The target is the NadR/Ttd14 AAA domain-containing protein from Flavobacteriales.

Target sequence: MAKKAYYILTGPPSSGKTALINYFQHLGYTCFDEMARAIIKENKKNNINCFPWNNIKEFSHQVFLRSVDLFVAEPSNSLCFLDRSIVDLIAYLDLAKIKRNPLYVKTIKDISYNKKVFFLPFWDKIYLNDNERIETKQQALLIEKHLLLVYRELGFDLVVVPKLKLEKRADFILKEIQ

Starting binder sequence: MSAGDKNKKDYKKLAKKLGLKAAKRIAENARKKGASKKIFKELAKFMLKVHERHPKWSPDLYSVGAQRFLEKQ

Computed backbone of the complex, before any changes:
Amino acid sequence: MAKKAYYILTGPPSSGKTALINYFQHLGYTCFDEMARAIIKENKKNNINCFPWNNIKEFSHQVFLRSVDLFVAEPSNSLCFLDRSIVDLIAYLDLAKIKRNPLYVKTIKDISYNKKVFFLPFWDKIYLNDNERIETKQQALLIEKHLLLVYRELGFDLVVVPKLKLEKRADFILKEIQ
Amino acid sequence: MSAGDKNKKDYKKLAKKLGLKAAKRIAENARKKGASKKIFKELAKFMLKVHERHPKWSPDLYSVGAQRFLEKQ
């Protein structure tokens, strides 16, 4: 079978995902940052009043459109790590009790995400050390639950990344991709 | 604008390769954006290349690709 180059990293807040993505970038891997963060920054800069807290439907659609851009271009033959996916978008909409857009689900079936998805679980140690956290532990665990449910529902193979030092987490992922 | 004869050839190419549903949505996206004949021709050429790379995408996803192309013009 042809190997799909786009591997998703996902997980709740306080899972160490951002540090791991940054580590892969420092190692020279192609990584794509979380679309939501980029769009928030751009909308603030451009004075566009569309954010998760005031217009979640339109904001989510902007995230979706940006996510599709990765696959409209020429397919990459090199390994790419994605910081979340359209599947995460669906999980957040489910959590907010907003009806799923059928286009998002249909699109996941069309695009070439690798079926192997690296899941970083909630980690108390990281939660307790995070002075800037927005979510409570209860909120992070609820996000974790919805992520697991939606990824499994849509047929992805979740590989749990163990709670190890940053370098060893990266080694685990790279060994699993072989 | 009158898209009649000038866009008809490019539209028929899209319909033949991507299917009627996709071609209709692509044309509607172009109409909403006020795309010139030149822009529509470039859009059609772009979408044929997208189809070559992704022949099994749904009409909805081709429509998204067309929308993104037009927004960048």

All structures and binding outcomes here come from prediction, not measurement.

Is the binder's Val50→Ile/Leu61→Phe mutant predicted to bind more strongly than the starting design? No, it is far weaker. In the starting design, Leu61 of helix 4 rests against the target's Val68, Thr107 and Asp110, while Val50 of helix 3 only grazes target Val72. The mutant has no reliable placement on the target. A rigid ring may fit poorly where leucine sat, but either substitution could be responsible.

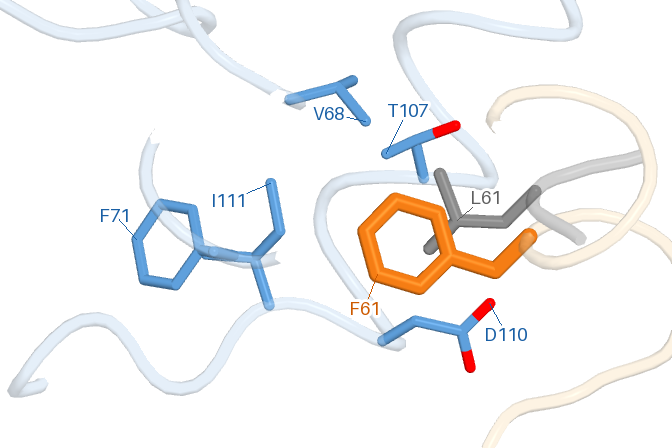
Leu61→Phe near target Val68, Thr107 and Asp110, with the old side chain gray, the new one orange and target residues blue. Only one of the repeated predictions is pictured each time, with dashes for its possible hydrogen bonds; the text goes by what most predictions agree on, which may be fewer bonds.

Compared with the parent sequence, meaning the best design so far, does Lys24→Glu/Ser36→Asp/His54→Lys/Val64→Ile improve predicted binding? No, it declines sharply, and no convincing complex forms. Binder positions 24 and 36 have no lasting target contact in the parent. Its loop residue His54, however, hydrogen-bonds to the backbone of target Phe71, and its Val64 lies against target Phe64 and Val68. Disturbing these contacts is the likelier cause.

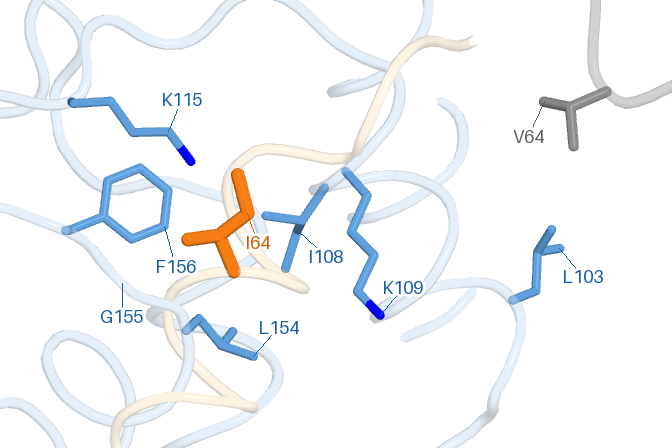
Val64→Ile, with the mutant laid onto the earlier design's pose, near target Leu103, Ile108 and Lys109.

Does Phe46→Pro/Val50→Ile/Trp57→Leu/Ser58→Thr do anything to predicted binding? Yes, it weakens it greatly, leaving the binder's position uncertain. In the parent, Phe46 touches target Val72, Trp57 covers target Phe71, Val72 and Asp110, and Ser58 hydrogen-bonds to Asp110. Proline may disrupt helix 3, and leucine offers less surface than tryptophan, though the effects cannot be separated.

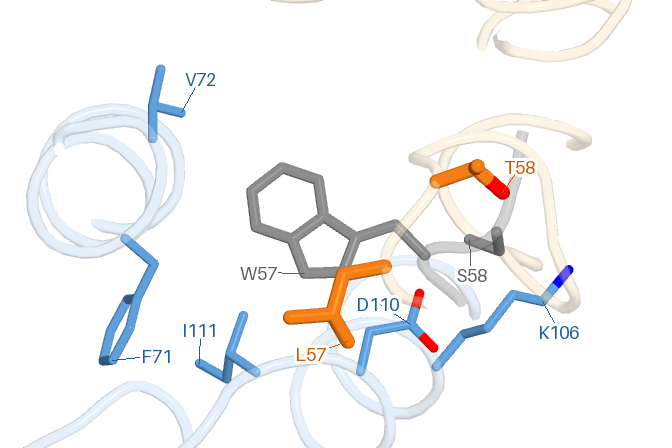
Trp57→Leu/Ser58→Thr, with the mutant laid onto the earlier design's pose, near target Phe71, Val72 and Asp110.

Up, down or flat: where does Leu61→Tyr send predicted binding? Down, by a long way. This substitution alone is enough to leave the binder without a dependable pose. The space bounded by target Val68, Thr107 and Asp110 seems to suit leucine's size and shape, which a long, flat, hydroxyl-tipped ring does not reproduce.

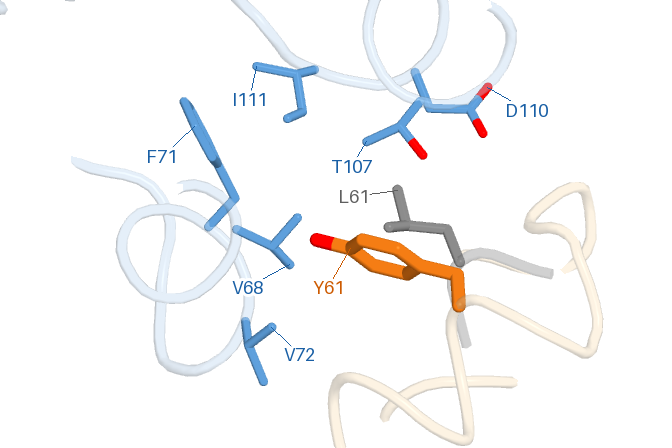
Leu61→Tyr among target Val68, Phe71, Thr107 and Asp110.

Is Asn29→His expected to enhance binding? No, binding is essentially unaltered, and the parent stays. Neither asparagine nor histidine at this helix 2 position keeps in contact with the target, so a neutral result is unsurprising.

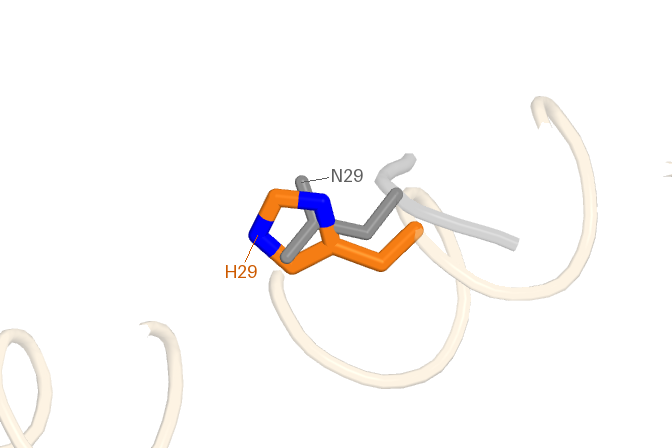
Asn29→His, with no target residue close enough to draw.

Is the Leu61→Gly/Arg68→Pro mutant a stronger binder in the prediction? No, it is much weaker and finds no clear docking position. Glycine removes the leucine side chain, while proline removes an arginine that leans on target Leu65 and forms a salt bridge with target Asp69. Both residues also tend to destabilize helices, so helix 4 itself may suffer.

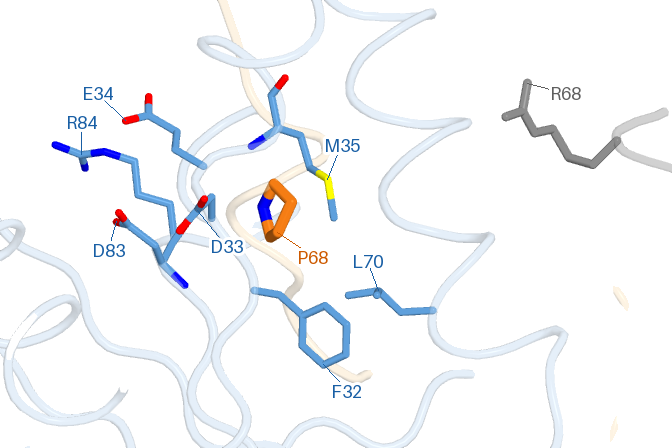
Arg68→Pro, with the mutant laid onto the earlier design's pose, near target Phe32, Asp33 and Glu34.

Against the parent sequence, does Trp57→Tyr/Asp60→Gly/Gln67→Arg/Arg68→Trp show improved binding in the model? No, binding falls steeply, with no trustworthy pose. The ring at binder position 57 shrinks, and the charges that paired Asp60 with target Lys106 and Arg68 with target Asp69 disappear. Gln67 only brushes target Leu65 in the parent. No single substitution can be blamed.

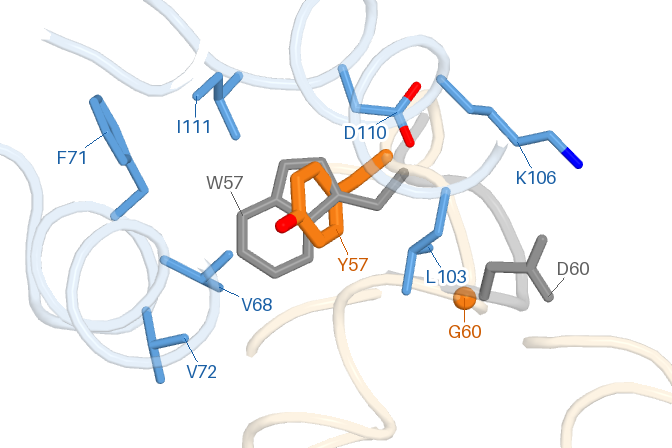
Trp57→Tyr/Asp60→Gly, with the mutant laid onto the earlier design's pose, near target Phe71, Lys106 and Asp110.

Does Trp57→Phe/Asp60→Ser/Arg68→Lys change computed binding at all? Yes, it weakens it severely, and again the complex is poorly defined. Phenylalanine stays aromatic and lysine stays positive, but serine cannot form a salt bridge with target Lys106. That loss or the smaller ring against target Phe71 could explain the result.

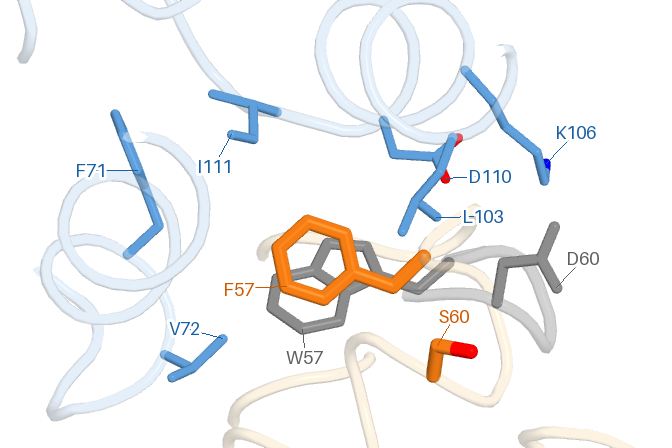
Trp57→Phe/Asp60→Ser near target Phe71, Lys106 and Asp110.

Does Asp60→Glu move predicted binding up, down or not at all? Up, and this mutant becomes the parent sequence. Glutamate, in helix 4, keeps the salt bridge to target Lys106 and now also nestles against that residue. Its extra methylene probably supplies the reach for closer contact without sacrificing charge.

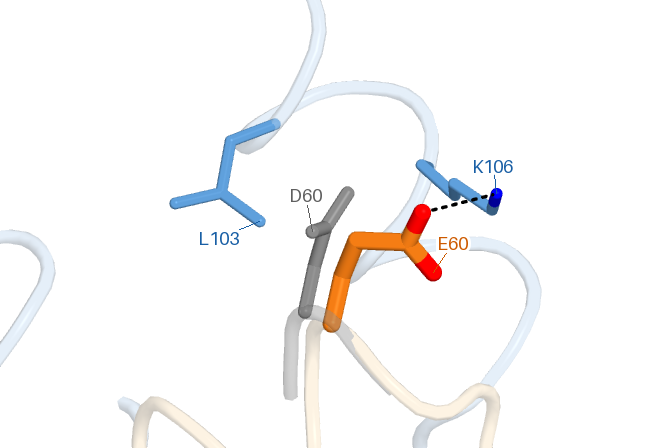
Asp60→Glu beside target Leu103 and Lys106.

Does Leu20→Lys/Arg25→Met/Ile39→Thr enhance modelled binding? Yes, it does, and all three substitutions carry forward. These positions in binder helices 2 and 3 have no persistent target contact before or after, and binder Glu60 even loses its close packing against target Lys106. The contacts do not explain the gain.

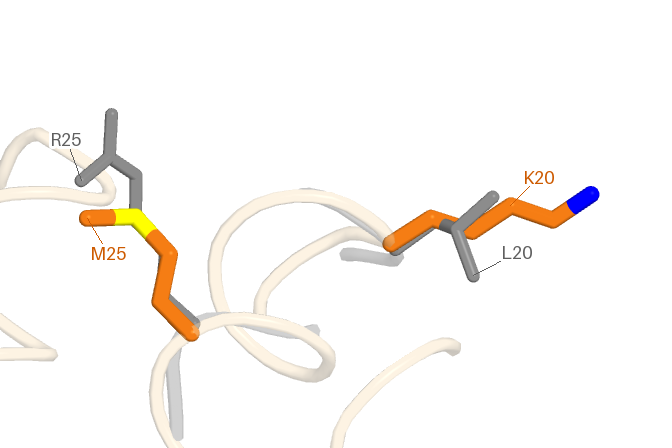
Leu20→Lys/Arg25→Met, with no target residue close enough to draw.

Is the Ala15→Lys/Lys21→Glu/Phe46→Trp/Gly65→Val mutant predicted to be a stronger binder? Yes, stronger, and it is the new parent sequence. Binder positions 15 and 21 remain out of steady contact. Trp46 meets target Val72 as phenylalanine did, and Val65 in helix 4 now presses on that same valine, which glycine scarcely reached. Nearby, binder Arg53 shifts its hydrogen bonding from the target backbone at Val72 to Ala73 and Glu74, while binder His54 gains a bond to the Val72 backbone. Fuller nonpolar cover of Val72 is a plausible reason, though no substitution is tested alone.

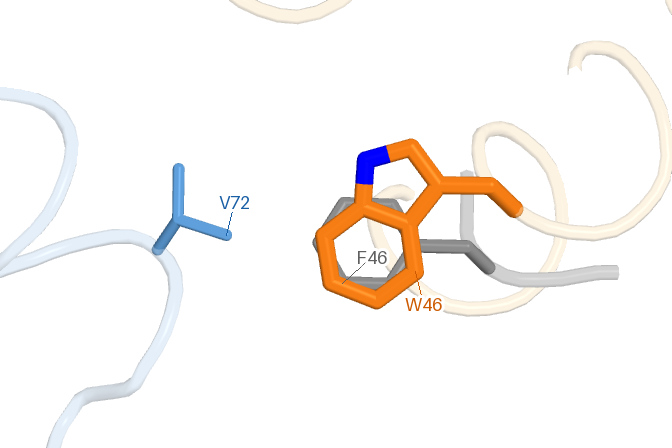
Phe46→Trp beside target Val72.

Relative to the parent sequence, does Glu60→Leu/Arg68→Thr/Lys72→Gln improve expected binding? No, it drops heavily. These helix 4 substitutions erase the salt bridges from Glu60 to target Lys106 and from Arg68 and Lys72 to target Asp69, and the replacements hardly reach the target. Binder Arg53 also slips back to bonding with the target's Val72 backbone. Giving up charge pairs without gaining packing probably accounts for the loss.

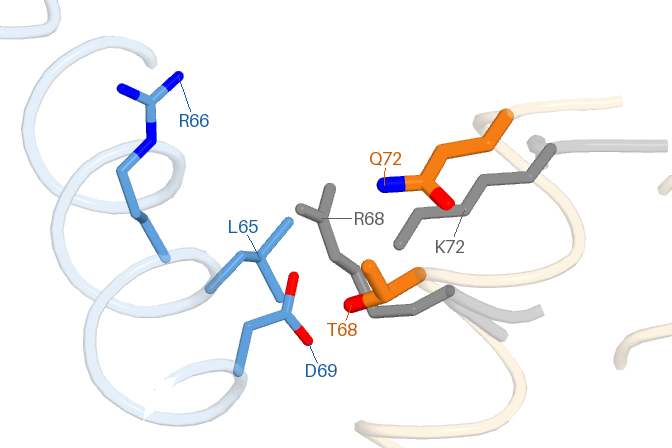
Arg68→Thr/Lys72→Gln near target Leu65, Arg66 and Asp69.

Does Arg53→Phe/Arg68→Ile have any effect on predicted binding? Yes, it strengthens it, and the mutant takes over as parent. Phe53, in helix 3, trades arginine's backbone hydrogen bonds and salt bridge to target Glu74 for packing along the target's Ala73–Pro75 loop. Ile68 gives up a salt bridge but lies against target Leu65, Val68 and Asp69, while binder Lys72 still pairs with Asp69. Binder His54 gains a hydrogen bond to the target's Ala73 backbone, although binder Trp57 loses touch with target Val72 and Ile111. Well-placed nonpolar surface apparently outweighs the lost polar contacts, with the credit belonging to the pair.

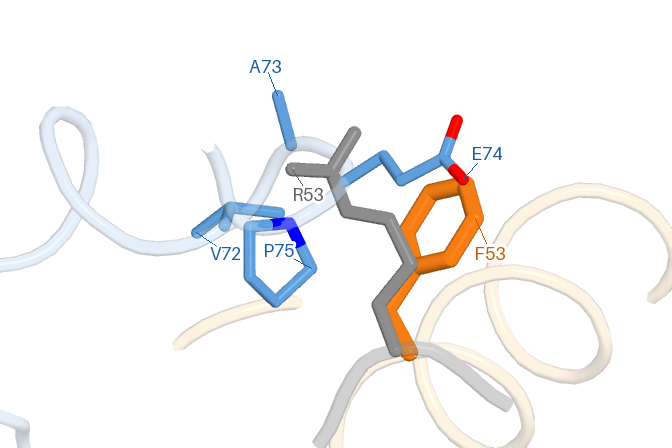
Arg53→Phe against target Val72, Ala73, Glu74 and Pro75.

Up, down or flat: how does Val50→Leu/Ser58→Asp/Leu61→Met/Gln67→Lys affect computed binding? Far down, with no credible bound arrangement. Aspartate puts a negative charge where Ser58 hydrogen-bonds to target Asp110, inviting repulsion. Methionine alters the shape at the sensitive binder position 61, and lysine replaces a Gln67 that by now hydrogen-bonds to target His61. Any of these may contribute, as may the larger side chain at position 50.

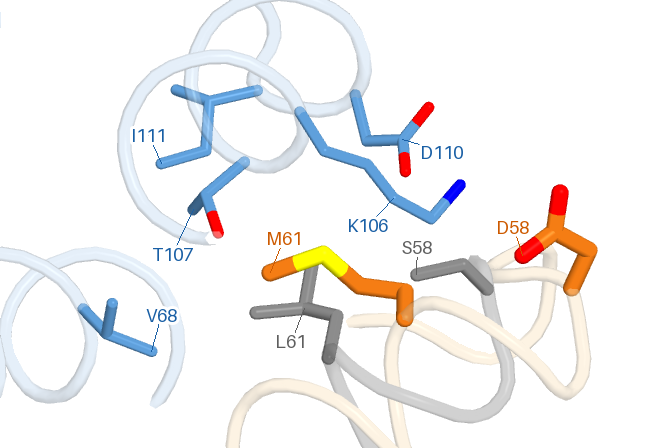
Leu61→Met/Ser58→Asp near target Val68, Lys106, Thr107 and Asp110.

Is Phe53→Arg/Glu60→Asp/Ile68→Arg predicted to enhance binding? No, it reduces binding, and the parent is kept. With these starting residues restored, binder Arg53 bonds to the target's Ala73 backbone but loses phenylalanine's packing, and binder Asp60 retains only the salt bridge to target Lys106. Binder Arg68 regains its bridge to target Asp69, but loses contact with target Val68 and sits near the like-charged target Arg66. The result supports the idea that packing matters more here than added charge pairs.

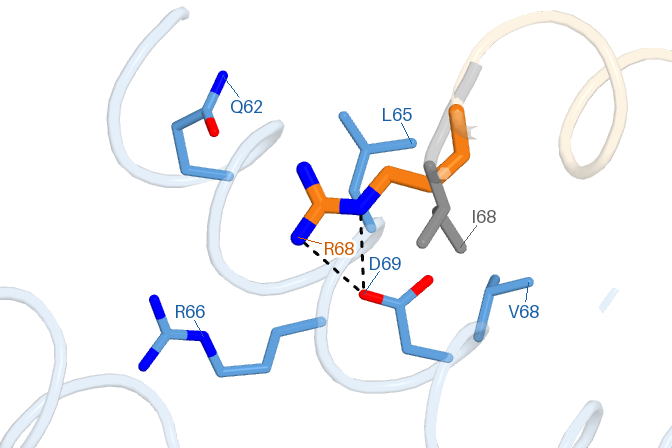
Ile68→Arg near target Leu65, Arg66, Val68 and Asp69.

The best design overall is the mutant that introduced Arg53→Phe/Arg68→Ile, which is predicted to bind far better than the start, with a confidently modelled interface.

Final binder sequence: MSAGDKNKKDYKKLKKKLGKEAAKMIAENARKKGASKKTFKELAKWMLKVHEFHPKWSPELYSVVAQIFLEKQ

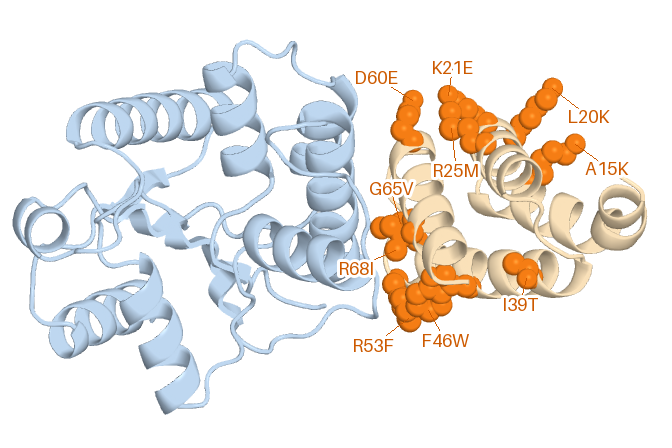
The whole final complex, with the target pale blue, the binder pale orange and side chains that differ from the start as orange spheres.

What does this target want from a binder? The predictions favor nonpolar cover of the target helix running from Phe64 to Val72, supplied by binder Trp46, Trp57, Leu61, Val64, Val65 and Ile68, with an aromatic Phe53 on the target's following loop. Around that core, they favor His54 bonding to the target backbone from Phe71 to Ala73, a small, uncharged Ser58 bonding to target Asp110, and Gln67 bonding to target His61. For charge pairs, they prefer glutamate over aspartate at binder position 60, facing target Lys106, and retain binder Lys72 opposite target Asp69.

The predictions argue against replacing binder Leu61, most directly with tyrosine. On evidence from combined substitutions only, they also disfavor shrinking Trp57, putting proline in the contacting helices, placing an acid beside target Asp110, and removing salt bridges without adding packing in their place.